# Design review: a helical minibinder for an HTH domain-containing protein

The target is a helix-turn-helix (HTH) domain-containing protein, possibly one domain of a larger chain.

Target sequence: MGTFISTKGRYAIRFLIDLAEHADEERIPLKDVAERQKISLKYLETFMPSLVKAGLVSGSHGKGGGYSLLRSPSQIMIGTVLRVTEGSIATVACLENGGVECERAAYCKTLPMWRKLDSLITEYLDSVSLQDLIDGTSTEQAPCPFDILPEDSSQL

Its site combines an N-terminal stretch carrying T7, K8, R10 and Y11, a middle segment from K38 to T46, and a hydrophobic C-terminal patch around F146. The 66-residue binder meets it mainly through helices 2 and 3.

Starting binder: SEELYEEAFRFVRSRFPDASEELARMAVFQNRDIIDVYGEGKMDRDEYIKFFEQEARKFIAWRQSQ

All structures and binding changes here are computed, not observed. Substitutions always refer to the binder, and each round is compared with the current lead, the best design up to that point.

## Helix 2 and the target's N-terminal stretch

According to the prediction, Q30D+N31L makes the starting binder far better at holding the target. Q30 and N31 both hydrogen-bond to target T7. In their place, D30 forms a salt bridge with target R10, while L31 only grazes T7. Pairing opposite charges plausibly outweighs the lost hydrogen bonds, though the two substitutions are not separated. This variant becomes the current lead.

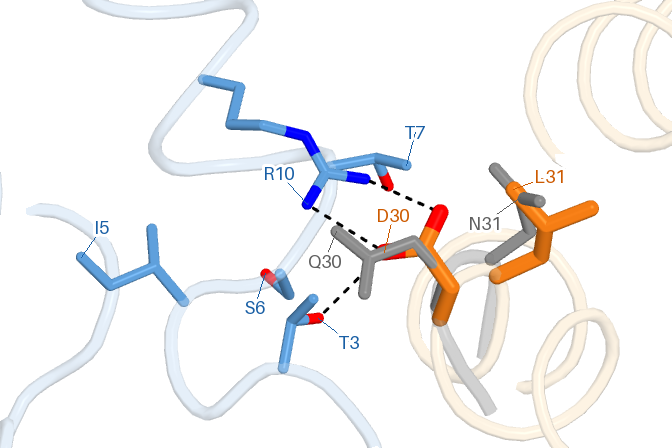
Q30D+N31L near target T7 and R10, with old side chains in gray, new ones in orange and target residues in blue. Each close-up shows one of several predicted models, with close polar atoms joined by dashes; the text follows the consensus of the predictions, so the two can differ.

## Polar and aromatic contacts on both helices

Round 2 brings E55Y+W62K, and the predicted hold is far looser. In the lead, E55 hydrogen-bonds to target Y11, and W62 rests against target P145 and F146. The variant cannot be placed reliably, but losing both a carboxylate partner for the tyrosine and a large hydrophobic ring could explain the drop.

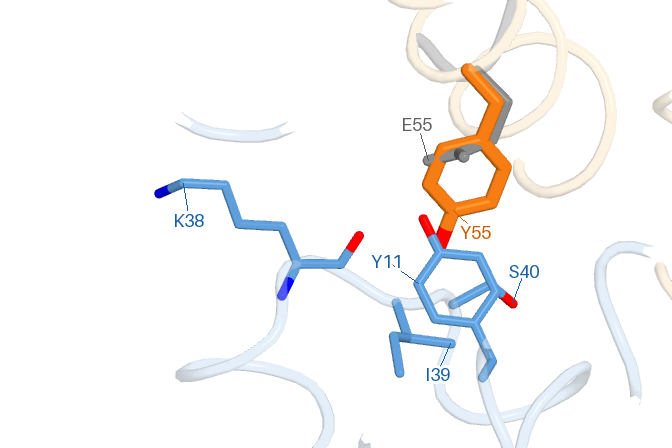
E55Y overlaid on the earlier design's pose, with target Y11, K38, I39 and S40.

For binding to the target, D33P+E47R is predicted to be very harmful. D33 forms a salt bridge with target K8 and a hydrogen bond with target Y43, while E47 hydrogen-bonds to target S40 and the backbone of target K42. No trustworthy pose emerges. Proline may disrupt helix 2, and arginine would bring positive charge close to a lysine.

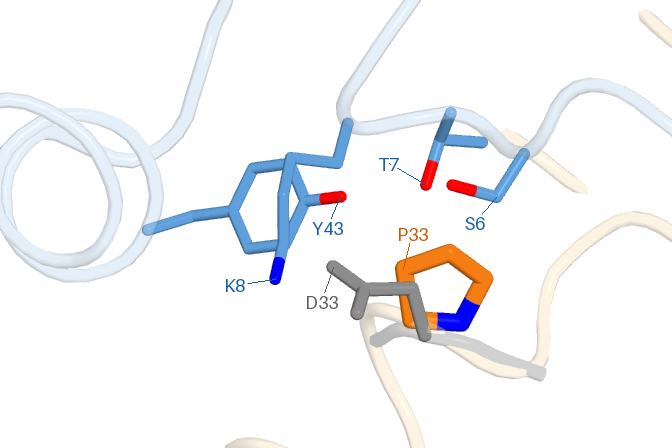
D33P overlaid on the earlier design's pose, with target S6, T7, K8 and Y43.

## Helix 3 and the C-terminal patch

The E47D+K58L variant's affinity is estimated to be higher than the lead's. K58 has a salt bridge with target D147, but also lies near the like-charged target R14. L58 gives up both and packs against target F146 and L149, a surface that probably suits leucine better. The shorter D47 keeps the hydrogen bond to target S40, and binder M43 now reaches target Y43. Both substitutions carry forward.

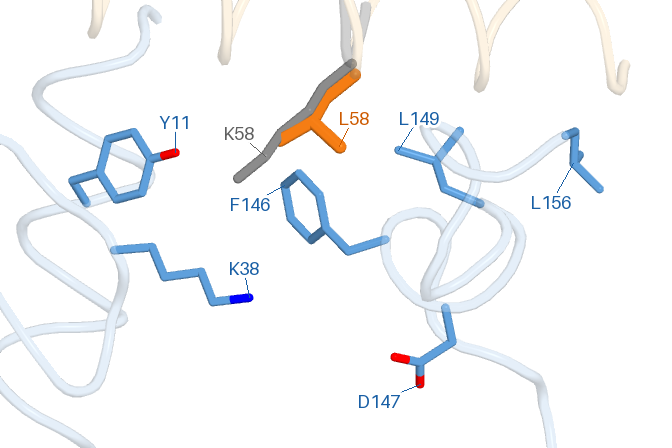
K58L with target F146, D147, L149 and L156.

In the modelled complex, D30Q+A61F is a strongly affinity-reducing change. Restoring glutamine removes the salt bridge to target R10 and leaves only glancing contact with target I5, S6 and T7. F61 reaches target L149, where alanine has no steady partner, and binder E55 picks up R10. These gains apparently fail to replace the aspartate, although the phenylalanine may carry its own cost.

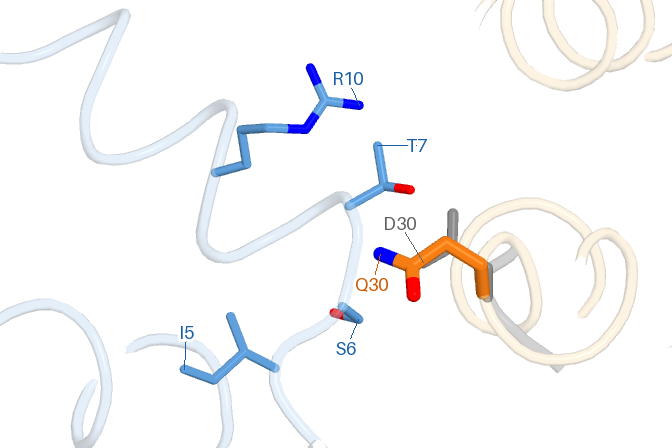
D30Q with target I5, S6, T7 and R10.

## The face against the middle segment

According to the prediction, V37A+Q54I makes the binder much worse at holding the target. V37 touches target Y43 and T46, but alanine reaches only Y43. Q54 hydrogen-bonds to the backbone of target K38, which an isoleucine side chain cannot do, and I54 lies against target P150 instead. The binder shifts and D33 loses its salt bridge to target K8, suggesting that these positions help set the pose.

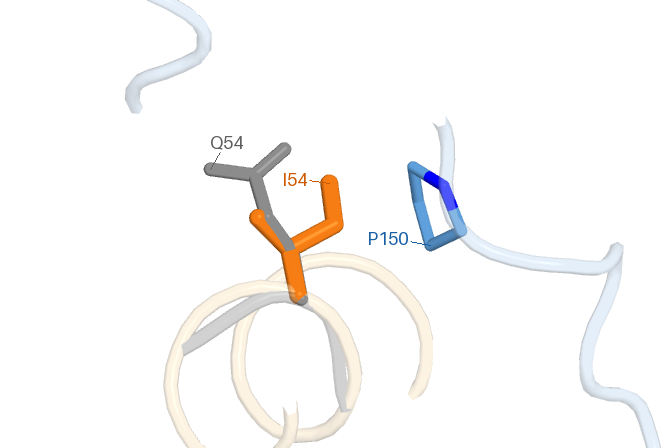
Q54I near target P150, with the old binder overlaid on the new pose.

Next comes L31V+I34Y, with a much looser predicted hold. L31 only brushes target T7, whereas I34 nestles against target T7 and Y43. The variant's placement is uncertain. Tyrosine may be too bulky for the isoleucine's space, and valine is less favorable in a helix than leucine.

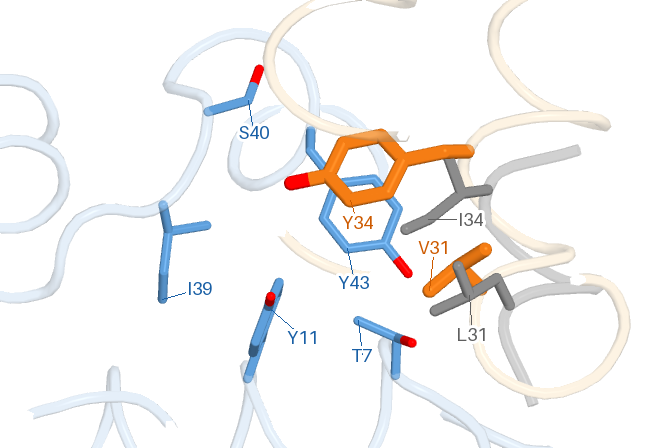
L31V+I34Y with target T7, Y11, I39, S40 and Y43.

For binding, R32A+D33I+F51M is computed to be severely harmful, and it yields no dependable pose. R32 hydrogen-bonds to the backbone of target F4, D33 engages target K8 and Y43, and F51 lies against target I39, S40 and Y43. The new side chains offer neither those polar groups nor the aromatic ring, so any of the three could be responsible.

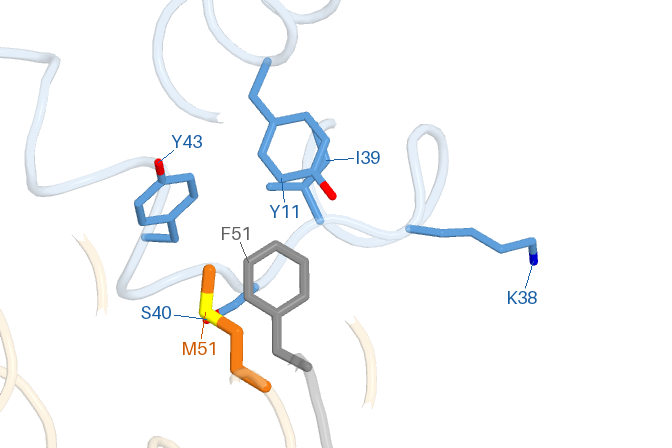
F51M with target Y11, K38, I39, S40 and Y43.

## The binder's loop and helix 3

The affinity of M43L+R45Y+Y48F is estimated to be higher than that of the current lead. In the binder's loop, M43 packs against target Y43, while L43 moves to target K42, whose long aliphatic stem can accommodate a leucine. D47 also settles against that lysine but loses its hydrogen bond to target S40, and binder contacts with target T46 disappear. Positions 45 and 48 have no steady target contact before or after, so the contacts do not clearly explain the gain. All three substitutions join the lead.

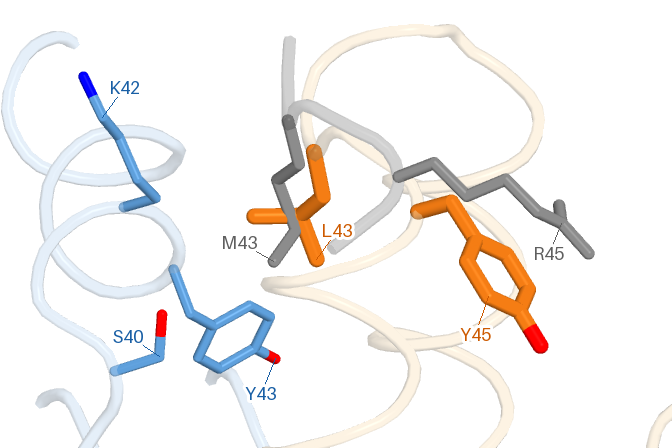
M43L and R45Y with target S40, K42 and Y43.

D30G+L43F+E55G is modelled as a change that sharply reduces affinity. The glycines remove the side chains that pair with target R10 and Y11, and may also weaken both helices. Phenylalanine replaces the leucine beside target K42, but without a reliable pose its role cannot be read.

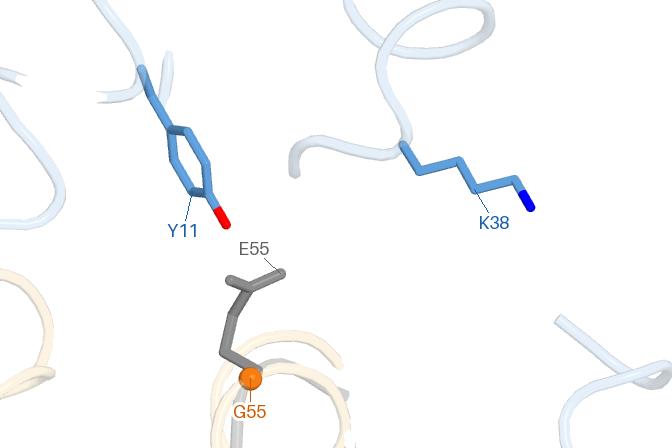
E55G overlaid on the earlier design's pose, with target Y11 and K38.

## Around target R10 and the binder's C-terminal end

According to the prediction, D30E+A61Q makes the binder worse at holding the target. E30 keeps the salt bridge with target R10, yet binder R32 loses its hydrogen bond to the backbone of target F4. Q61 finds no steady partner, where A61 just reaches target I148. The longer acid may seat helix 2 less well, though the glutamine could also contribute.

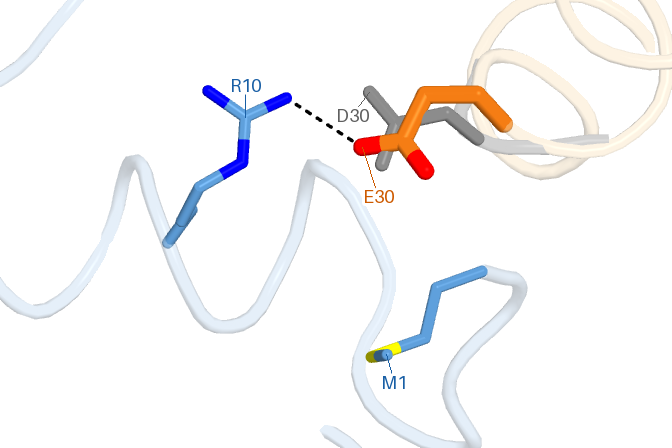
D30E with target M1 and R10.

With L31R+F59Y, the computed hold is far looser. Replacing the lightly engaged leucine with arginine puts a positive charge near target R10. The binder moves, R32 loses target F4 and S6, and I34 loses target T7. Position 59 makes no steady target contact as either residue, so repulsion is the more visible explanation.

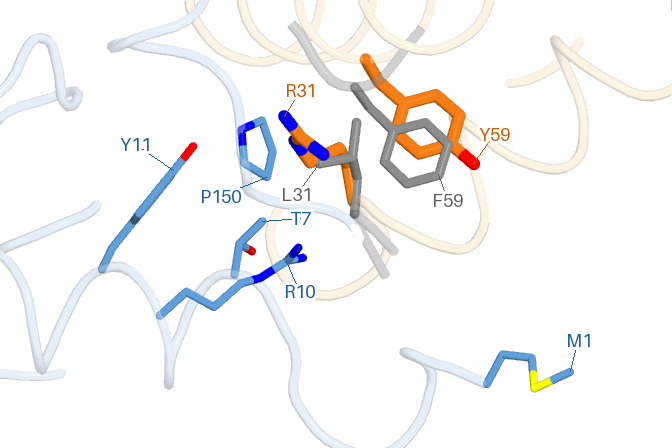
L31R+F59Y with target M1, T7, R10, Y11 and P150.

For binding to the target, F59Y+A61D is predicted to be harmful. Neither new side chain has a steady target contact, and alanine's light touch on target I148 is gone. The pose shifts, bringing binder K42 against target T46. These contacts leave the decline largely unexplained.

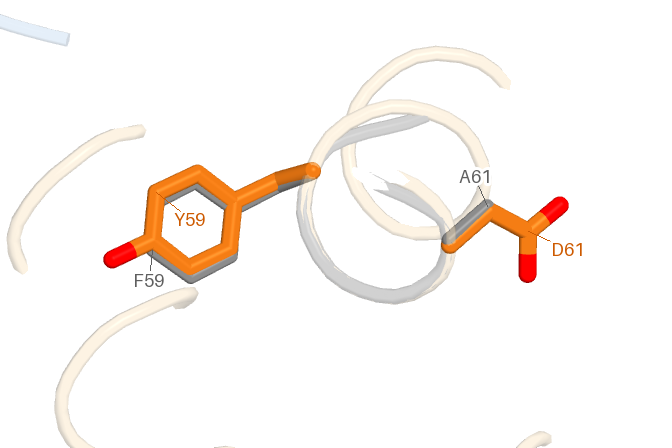
F59Y+A61D, with the old binder overlaid on the new pose and no target residue close enough to draw.

## Side-chain size and charge across the interface

The E55D+L58F+R63A variant's estimated affinity is far below the lead's, and its pose is unresolved. Aspartate may be too short to keep E55's hydrogen bond to target Y11, and phenylalanine may crowd the space L58 fills against target F146 and L149. R63 has no steady target contact to lose.

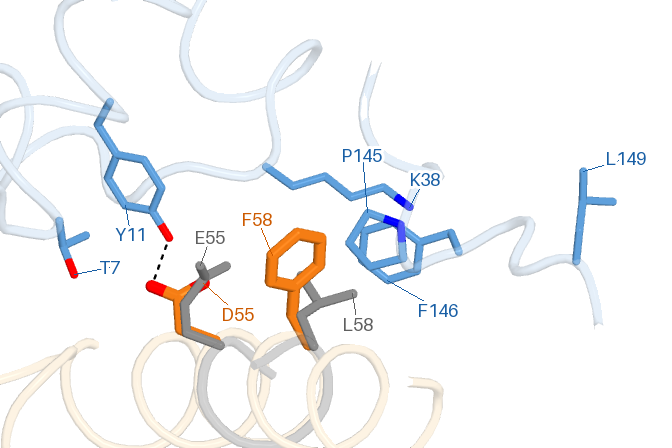
E55D and L58F with target Y11, K38, F146 and L149.

In the predicted complex, L31R+D33E lowers affinity greatly. R31 again sits close to target R10, the pose shifts, and R32 again lets go of target F4 and S6. E33 keeps the hydrogen bond to target Y43 but not the salt bridge with target K8. The same disturbance accompanies L31R beside two different substitutions, which points to the arginine without clearing the glutamate.

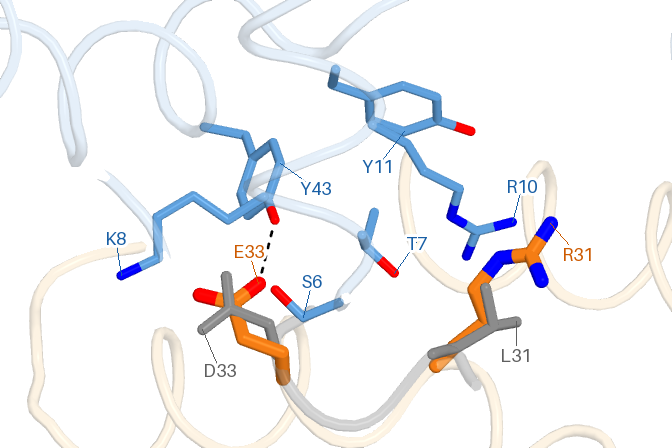
L31R+D33E with target S6, T7, K8, R10, Y11 and Y43.

According to the prediction, L43F+R57I+F59Y leaves the binder far worse at holding the target. F43 spreads across target S40, K42 and Y43, where leucine touches only K42. Positions 57 and 59 still have no steady target partner. The broader contact does not account for the loss, which might instead reflect strain in the loop or altered packing within the binder.

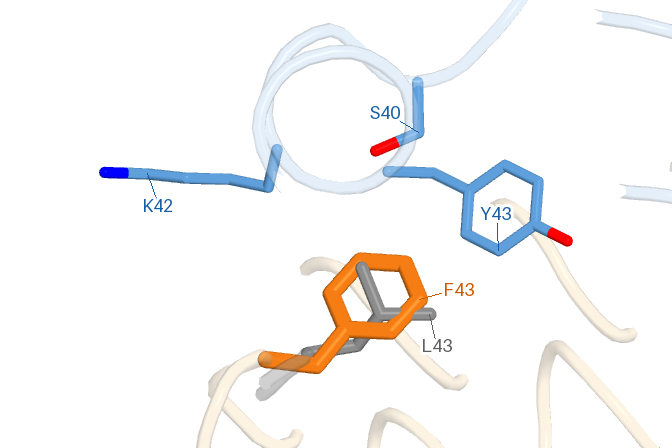
L43F with target S40, K42 and Y43.

The change to D33M+L58Y gives a much looser modelled hold, with no credible placement. Methionine cannot reproduce D33's charge pairing with target K8 and is a poor hydrogen-bond partner for target Y43. Tyrosine brings bulk and a hydroxyl to the leucine's hydrophobic seat on target F146 and L149. Either could explain the result.

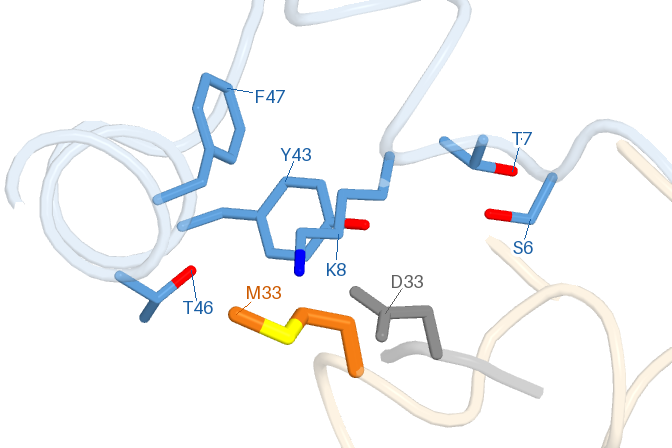
D33M with target S6, T7, K8, Y43, T46 and F47.

## What the target wants from a binder

The best design comes from round 9 and carries Q30D+N31L+M43L+R45Y+E47D+Y48F+K58L. Its predicted binding is far stronger than the starting binder's, and its interface is modelled with confidence.

Final binder: SEELYEEAFRFVRSRFPDASEELARMAVFDLRDIIDVYGEGKLDYDDFIKFFEQEARLFIAWRQSQ

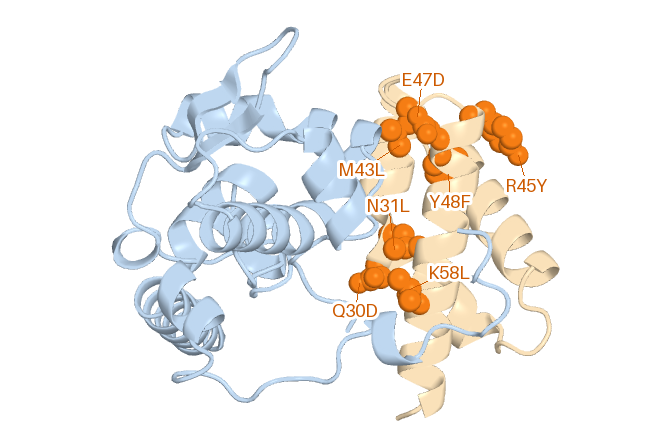
The whole final complex, with the target in pale blue, the binder in pale orange and side chains that differ from the start as orange spheres.

On helix 2, the predictions favor short acids facing the target's basic residues: D30 for target R10, and D33 for target K8 and the nearby Y43. Leucine suits binder position 31, R32 reaches the backbone of target T3 and F4, and the aliphatic I34 and V37 cover target Y43.

Along the loop and helix 3, they favor L43 and D47 against target K42, and the aromatic F51 across target Y11, I39, S40 and Y43. Long polar side chains supply hydrogen bonds, Q54 to the backbone of target K38 and E55 to target Y11. The target's C-terminal patch takes hydrophobic partners, with L58 on F146 and L149, and W62 on I148.

The predictions disfavor arginine at binder position 31, replacing either helix 2 aspartate even with glutamate, aromatic rings at 34, 43 or 58, and proline or glycine at the helical contacts tested. Variants carrying F59Y or replacing A61 also fare worse, for less evident reasons. Every round combines substitutions, so each single-position preference remains an inference.